Side-chain replacements in a nanobody directed at a methyltransferase domain

The starting design was a 117-residue nanobody modelled against a helix and neighbouring loops of its target, a methylated-DNA-[protein]-cysteine S-methyltransferase DNA binding domain-containing protein from Candidatus Saccharibacteria. All structures and binding outcomes were predicted, and none was measured.

Target sequence: MKSDSRNNNDFRAQVESFMAQVPAGRVTTYGDLAALAGHPYAARIVGGMAHYGDSELPWHRLVNRFGGLAAGYHGGRRTQAEHLAAEGVTCTNDVVDNFEELRWRPL

Starting nanobody, numbered sequentially along the chain: QLQLVESGGGLVQAGGSLRLSCTASGSTYVMGWFRQGPGKEREFVAVIRWDKDKTYYVDSVKGRFTISRDNAKNTLYLQMNSLKSEDTAVYYCAASSRNRYGGFQYWGKGTRVTVSS

Co-folded model of the target and the binder:
């Protein structure tokens, strides 16, 4: 018998809701998004959502806890960097420049 | 406070070249070009970072357009070669300041480019 799948759907819905809210020119992290969605230890699951999730969401604004770009982004880190650059966010060695200043804090 | 003034737009035949300029009234960190064609949303064209000359382009202009900057003159350039009718748009200069986080806070009024067939 499967466990309650509504909790998983609720988590995904919340993650996608917060991802949609990250403004152009800002970034968020897997851990921050997981924590905002109520499951602070589920950052790995957020990574899966970014890879297989709604393509209309701004997944290019999702980076690791050091500001590092995602190898699994569609088109690789270079494509993610190009999408961020169009929003005025530059990167050095696959890490977002001024990451802590650009880290989105919705509260 | 920061002012951006574009110039160099005009009418050019398909296959031709044009060079746009944008003069900033002060120092900038990231500068870029955007464009808005008739009935279209504004789209990213190219961006350049002040201190590293790192450049990024939209795929449709790669190999044809070159972004550059002269920091001594606070001037951004866009060299547009092999122009196509699809490049017809108002071109906007955009910039961010050194002390601001990402995004483009300053925008010029635009310069019109018309590519005739």
């Amino acid at each position: 018998m499967k466990s309650d799948s509504r909790n998983n759907n609720d988590f995904r819905a919340q993650v996608e809701s917060f991802m949609a809210q990250v403004p152009a020119g800002r970034v968020t992290t897997y851990g921050d998004l997981a924590a905002l969605a109520g499951h602070p230890y589920a950052a790995r699951i957020v990574g899966g959502m970014a890879h297989y999730g709604d393509s209309e969401l701004p997944w290019h604004r999702l980076v690791n806890r050091f500001g590092g770009l995602a190898a699994g982004y569609h088109g690789g880190r270079r494509t993610q960097a190009e999408h961020l650059a169009a929003e005025g966010v530059t990167c050095t060695n696959d890490v977002v420049d001024n990451f802590e200043e650009l880290r989105w804090r919705p509260l | 406070q920061l002012q951006l003034v574009e110039s160099g737009g005009g009418l050019v035949q398909a296959g031709g070249s044009l060079r746009l300029s944008c003069t900033a009234s002060g120092s900038t960190y990231v500068m870029g070009w955007f464009r808005q064609g008739p009935g279209k949303e504004r789209e990213f064209v190219a961006v350049i970072r002040w201190d590293k000359d790192k450049t990024y382009y939209v795929d449709s202009v790669k190999g044809r357009f070159t972004i550059s900057r002269d920091n001594a003159k606070n001037t951004l350039y866009l060299q547009m070669n092999s122009l196509k009718s699809e490049d017809t748009a108002v071109y906007y200069c955009a910039a961010s300041s050194r002390n601001r986080y990402g995004g483009f806070q300053y925008w010029g009024k635009g310069t019109r480019v018309t590519v005739s067939s």

The binder's Phe44, Val47 and Tyr56 covered an alanine-rich helical face of the target, and its Lys62 paired with target Glu82. Binder Arg49, Gly103 and Phe104 engaged the end of that helix and the following loop. Each mutant was compared with the parent sequence, meaning the best design up to that point.

1. Glutamate was put in place of Gly103, whose backbone hydrogen-bonded to that of target Glu87. With this replacement, the nanobody was predicted to bind worse. The mutant could not be placed reliably, perhaps because this loop, in its starting arrangement, accommodated a side chain poorly.

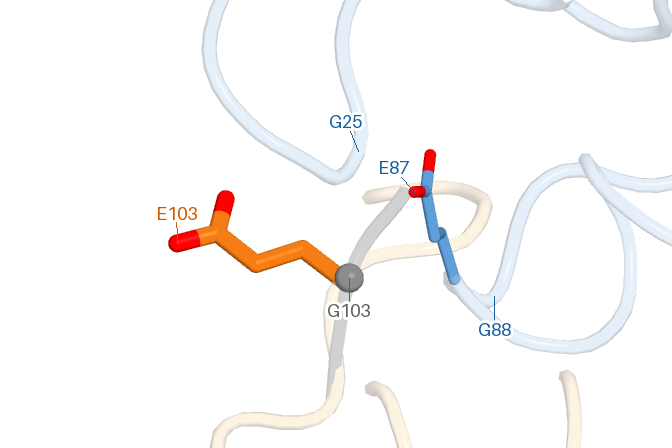
Glutamate (orange) in place of Gly103 (gray), laid onto the parent's pose, with target Gly25, Glu87 and Gly88 in blue. In every panel, a dashed line is a polar contact in that particular model; the text follows the consensus of the predictions, so the two can differ.

2. Glycine took the place of Arg49, which touched target Thr90, hydrogen-bonded to Thr92 and formed a salt bridge with Asp97, and arginine that of Tyr56, which covered target Ala81, Glu82 and Ala85. Versus the parent sequence, this was the weaker predicted binder. Its position was uncertain, plausibly because a charge pair and an aromatic cover were removed together.

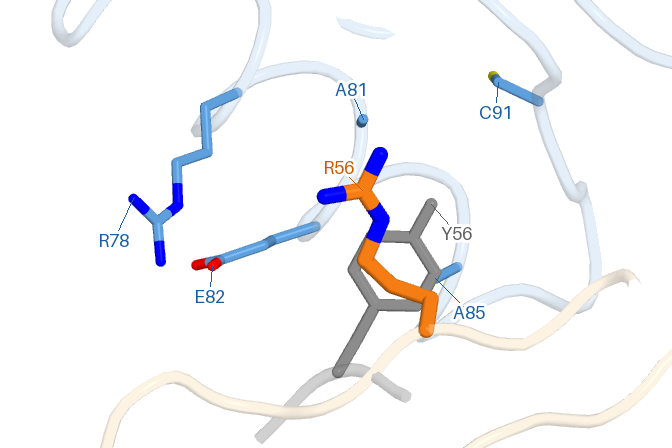
Arginine in place of Tyr56, with target Ala81, Glu82 and Ala85.

3. This mutant had lysine in place of Arg98, which lacked a lasting contact, and valine in place of Gly103, the backbone partner of target Glu87. Computed binding deteriorated. No clear arrangement emerged; branched valine may have restricted the loop's backbone, although its effect was not isolated.

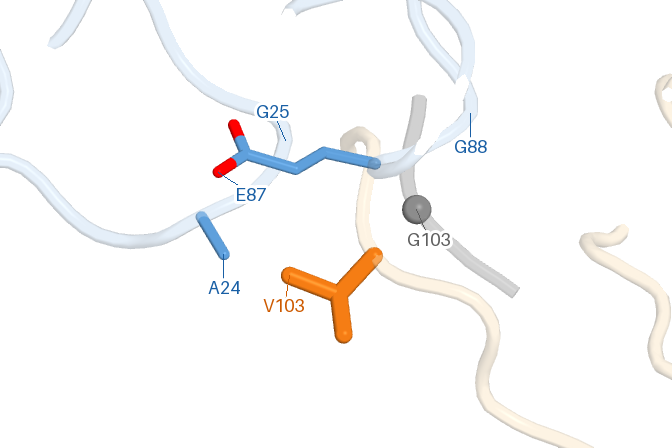
Valine in place of Gly103, with target Ala24, Gly25 and Glu87.

4. Histidine stood in place of Arg49, the partner of target Asp97, and isoleucine in place of Phe104, which lay against target Glu87 and Gly88. Predicted binding moved downward, and the complex was poorly defined. Histidine, shorter and mostly uncharged, probably could not keep the salt bridge, and isoleucine lacked the ring's flat surface.

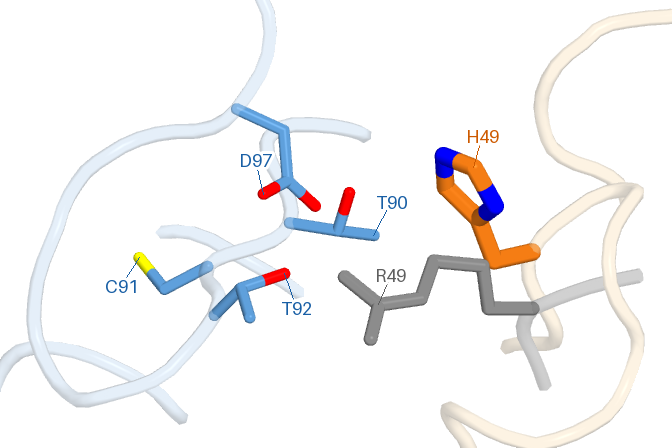
Histidine in place of Arg49, with target Thr90, Thr92 and Asp97.

5. Aspartate went in place of Gly102, which grazed target Gly25, Glu87, Gly88 and Leu102, and leucine in place of Gly103, bonded to target Glu87. The effect on modelled binding was negative. No dependable contacts emerged; lost flexibility or a new acid near target Glu87 could have contributed.

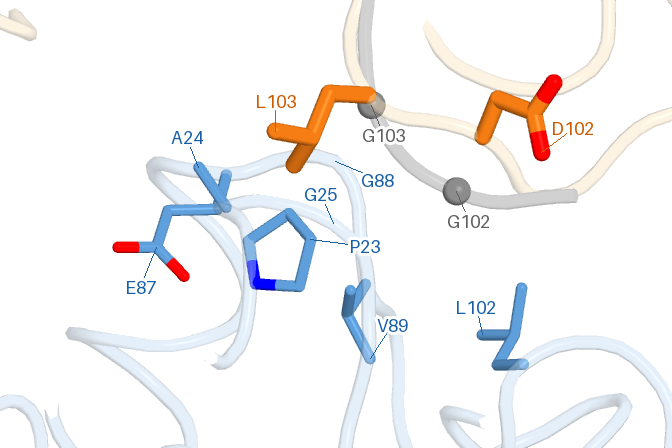
Aspartate and leucine in place of Gly102 and Gly103, laid onto the parent's pose, with target Gly25 and Glu87.

6. Arginine alone was put in place of Gly103, the backbone partner of target Glu87. The replacement undermined the predicted interaction and left the orientation unresolved. Since both charges had fared poorly here, local geometry seemed a likelier cause than charge.

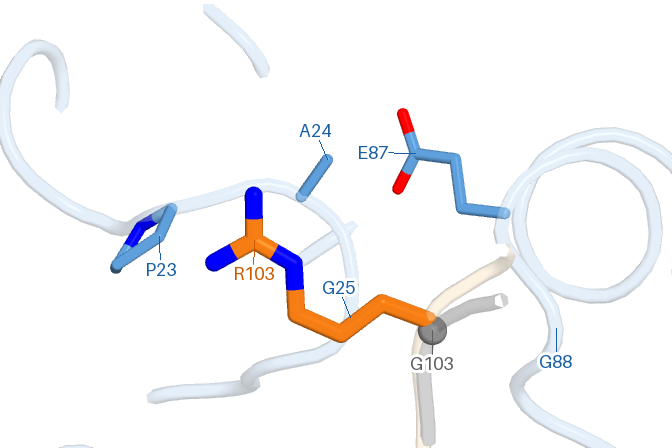
Arginine in place of Gly103, with target Ala24, Gly25 and Glu87.

7. Valines were placed at Lys52, which brushed target Thr92, and at Gly103, bonded to target Glu87. With both, the nanobody was expected to bind worse. It found no settled position, as with mutant 3, suggesting that their shared Val103 was unfavorable.

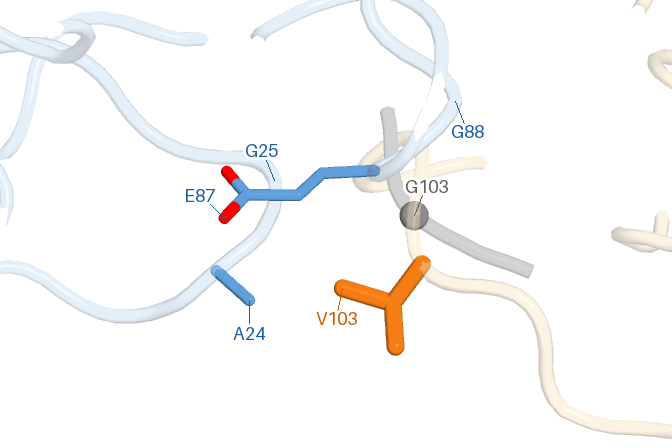
Valine in place of Gly103, with target Gly25, Glu87 and Gly88.

8. Serine took the place of Tyr56, on the target helix, and valine that of Gly102, in light contact around target Gly88. Against the parent sequence, this was computed to be the weaker binder. Its placement was doubtful; serine was probably too small to cover target Ala81 and Ala85, though valine may also have mattered.

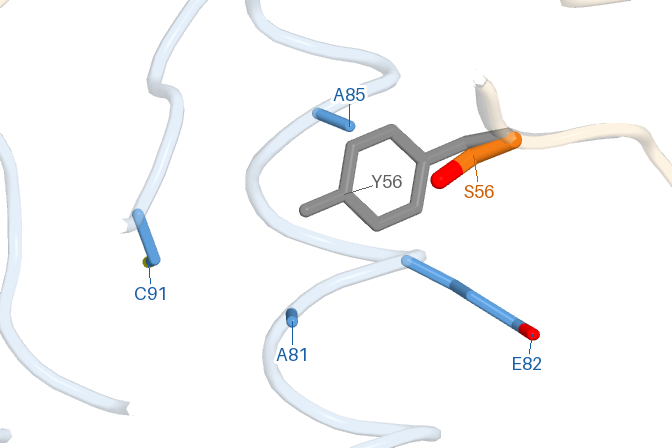
Serine in place of Tyr56, laid onto the parent's pose, with target Ala81, Glu82 and Ala85.

9. Asparagine stood in place of Arg49, paired with target Asp97, and lysine in place of Tyr56, which rested on the target helix. Predicted binding declined, with no trustworthy geometry. As in mutant 2, losing both the charge at 49 and the ring at 56 was a plausible cause.

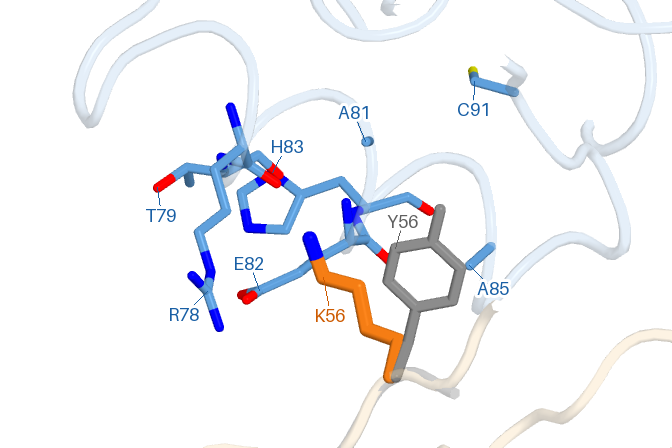
Lysine in place of Tyr56, laid onto the parent's pose, with target Ala81, Glu82 and Ala85.

10. Valine went in place of Lys52, which brushed target Thr92, isoleucine in place of Ser96, which had no stable contact, and valine in place of Tyr101, which leaned on target Leu102. Predicted binding moved upward, and this mutant became the parent sequence. Ile96 now pressed against target Gly88 and binder Lys54 hydrogen-bonded to the backbone of target Cys91, while neither valine made persistent contact. Isoleucine may have filled the space over the glycine, but no replacement could be credited alone.

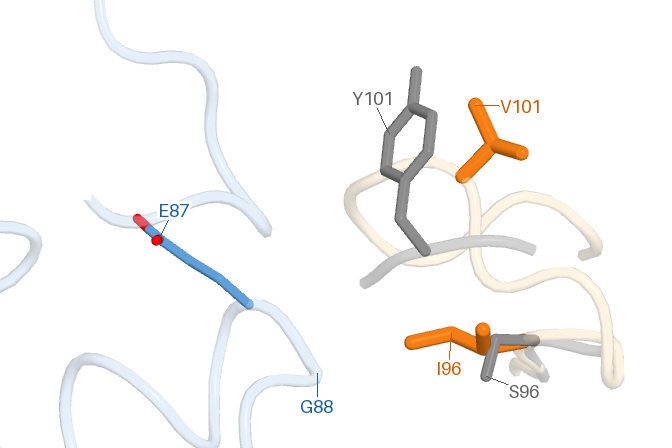
Isoleucine and valine in place of Ser96 and Tyr101, the old binder laid onto the new pose, with target Glu87 and Gly88.

11. Phenylalanine was put in place of Ile96, on target Gly88, and tyrosine in place of Phe104, on target Glu87 and Gly88. The effect on computed binding was strongly negative. The mutant had no reliable fit, possibly because two enlarged side chains crowded the same patch.

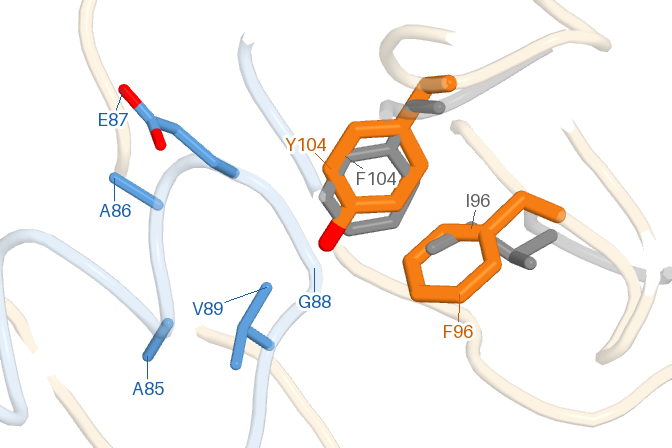
Phenylalanine and tyrosine in place of Ile96 and Phe104, laid onto the parent's pose, with target Glu87 and Gly88.

12. Isoleucine took the place of Tyr56, which now touched target Ala85 and Thr90 and hydrogen-bonded to the Cys91 backbone. Tyrosine also replaced Ile96, on target Gly88, and glutamine replaced Arg100, which skimmed target Glu101 and Leu102. Together they severely undermined the predicted interaction. The contacts were unresolved, but the lost hydroxyl at 56 and added bulk at 96 were both plausible causes.

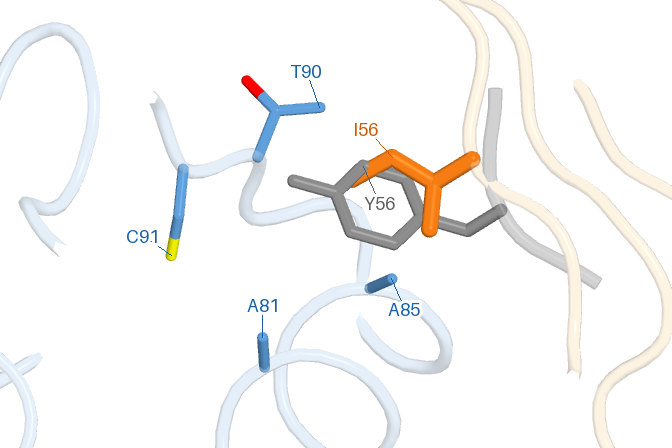
Isoleucine in place of Tyr56, with target Ala85, Thr90 and Cys91.

13. Arginine went in place of Tyr29, which hydrogen-bonded to target Asn98. With this replacement, the nanobody was predicted to bind better, and it was carried forward. Arg29 only grazed target Gly88 and Asn98, while binder Val101 settled against target Glu101 and Leu102. Arginine's own contacts did not explain the gain; a loop adjustment or attraction to this acidic surface might have.

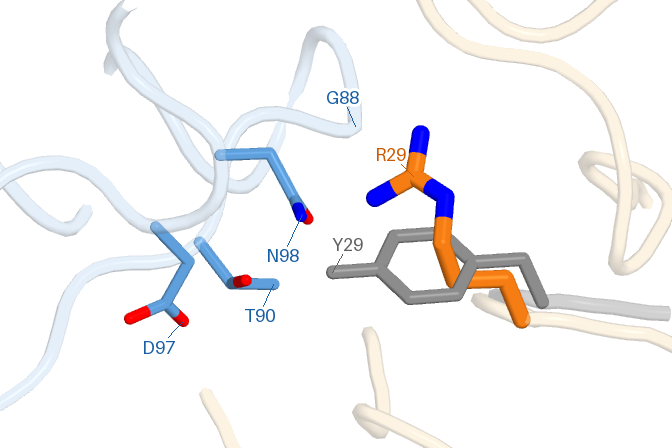
Arginine in place of Tyr29, with target Gly88, Asp97 and Asn98.

14. Tyrosine stood in place of Ile96, on target Gly88, and arginine in place of Phe104, on target Glu87 and Gly88. Versus the parent sequence, this was by far the weaker predicted binder. It could not be positioned with confidence, consistent with a patch that preferred a close nonpolar fit.

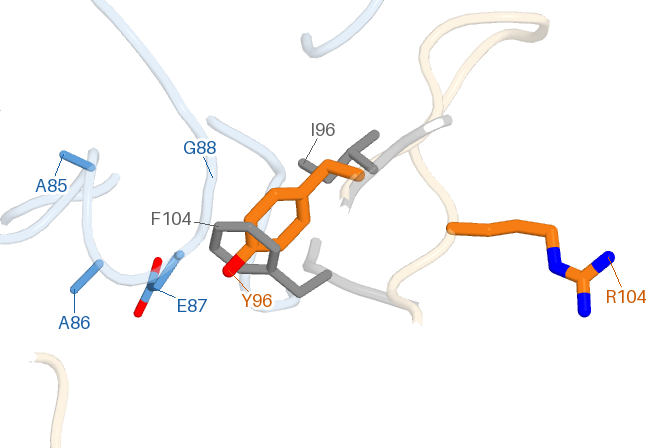
Tyrosine and arginine in place of Ile96 and Phe104, laid onto the parent's pose, with target Glu87 and Gly88.

15. Lysine was put in place of Arg49, which engaged target Thr90, Thr92 and Asp97, and glutamate in place of Gly103, by now only brushing target Ala24, Gly25 and Glu87. Modelled binding improved, and both replacements were kept. Lys49 retained the Thr90 contact, hydrogen bond and salt bridge, and Glu103 rested on target Ala24. Binder Val47, Tyr56 and Val101 gained contacts with target Ala85, Ala81 and Asn98, respectively. The same glutamate had been unfavorable in mutant 1, so the altered loop or the accompanying lysine may have accommodated it.

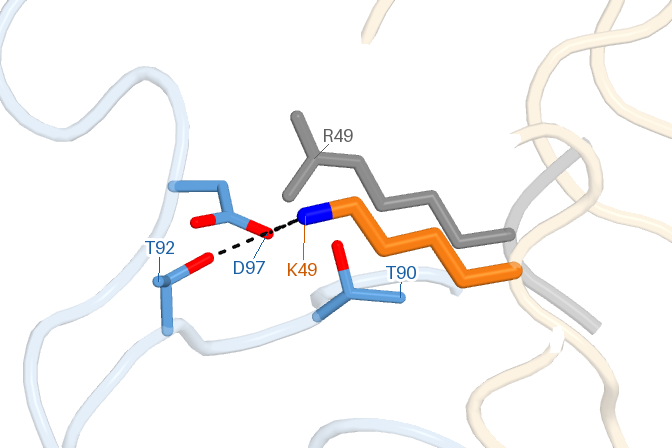
Lysine in place of Arg49, with target Thr90, Thr92 and Asp97.

16. Leucine took the place of Val30, on target Thr90, arginine that of Lys49, paired with target Asp97, and asparagine that of Val101, against target Asn98, Glu101 and Leu102. Predicted binding moved sharply downward, leaving no well-defined complex. Arginine had served at 49 before, so crowding at 30 or polarity at 101 seemed likelier causes, though none was isolated.

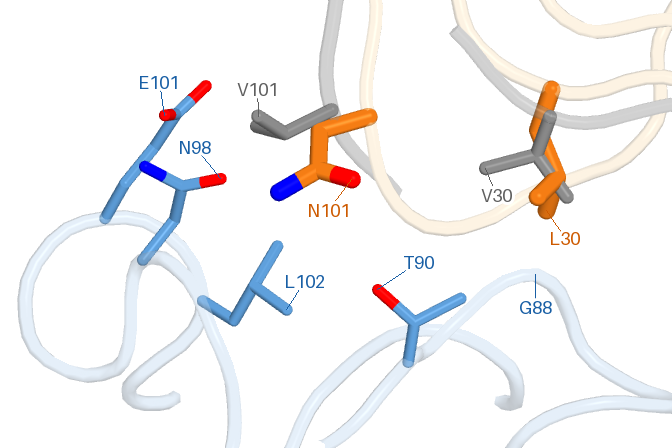
Leucine and asparagine in place of Val30 and Val101, with target Thr90, Asn98 and Leu102.

17. Asparagine stood in place of Val101, against target Asn98, Glu101 and Leu102, and phenylalanine in place of Glu103, on target Ala24. The effect on expected binding was markedly negative. The orientation was uncertain; lost nonpolar packing at 101 and a bulky ring at 103 could each have contributed.

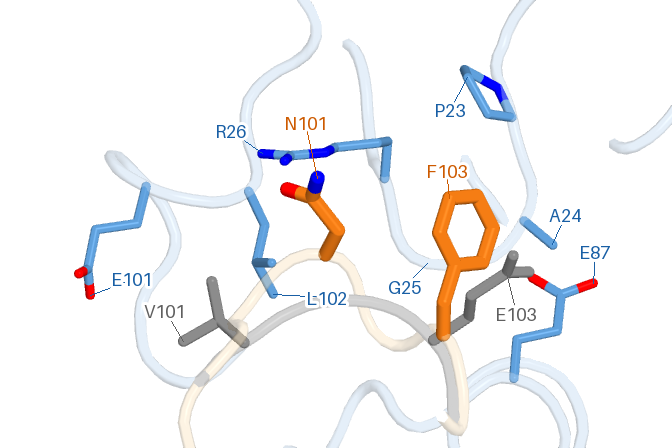
Asparagine and phenylalanine in place of Val101 and Glu103, laid onto the parent's pose, with target Ala24, Glu101 and Leu102.

18. Phenylalanine alone went in place of Glu103, which rested on target Ala24. The replacement greatly weakened the modelled interaction, and no credible placement remained. It therefore sufficed for a large loss, perhaps because a rigid ring fitted poorly where flexible glutamate could turn toward solvent.

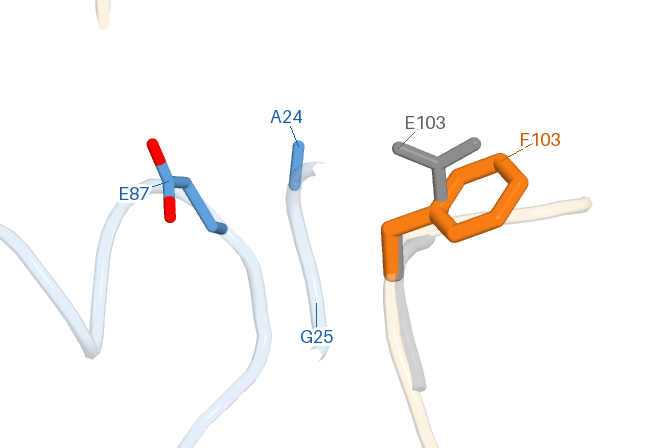
Phenylalanine in place of Glu103, with target Ala24, Gly25 and Glu87.

19. Threonine was put in place of Lys54 and lysine in place of Arg98, neither of which touched the target consistently in the parent sequence. With both, the nanobody was predicted to bind better, and they were retained. Neither new residue made lasting contact, but binder Lys49 gained a hydrogen bond to the backbone of target Cys91. The benefit was presumably indirect.

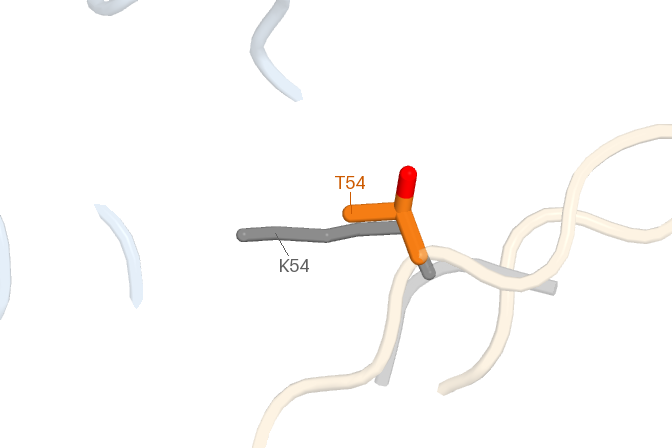
Threonine in place of Lys54, with no target residue near enough to be drawn.

Mutant 19 was the best design overall and was predicted to bind far better than the start, with moderate confidence in its modelled interface. It carried Arg29, Lys49, Val52, Thr54, Ile96, Lys98, Val101 and Glu103.

Final sequence: QLQLVESGGGLVQAGGSLRLSCTASGSTRVMGWFRQGPGKEREFVAVIKWDVDTTYYVDSVKGRFTISRDNAKNTLYLQMNSLKSEDTAVYYCAAISKNRVGEFQYWGKGTRVTVSS

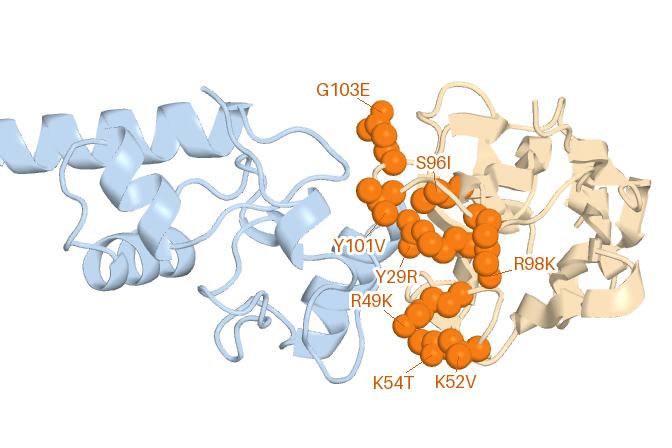
The final complex, with the target pale blue, the binder pale orange and side chains that differ from the start as orange spheres.

The predictions favored a binder that covered the target helix at Ala81, Ala85 and Ala86 with aromatic or nonpolar side chains, here Phe34, Phe44, Val47 and Tyr56, and offered Lys62 to target Glu82. The target loop from Thr90 to Asp97 suited a long, positive hydrogen-bond donor at binder position 49, with Val30 alongside and Tyr56 bonding to the target backbone. Binder Ile96 and Phe104 supplied nonpolar cover around target Gly88, Val101 met target Leu102, and arginine was preferred to tyrosine at 29.

The predictions disfavored phenylalanine at binder position 103 and, in the starting design, every replacement tried there; glutamate was accepted only alongside other changes. They also disfavored mutants that removed the charge at 49, replaced Tyr56, Gly102 or Phe104, or put a ring at 96 or asparagine at 101, although each of these was tested only in combination.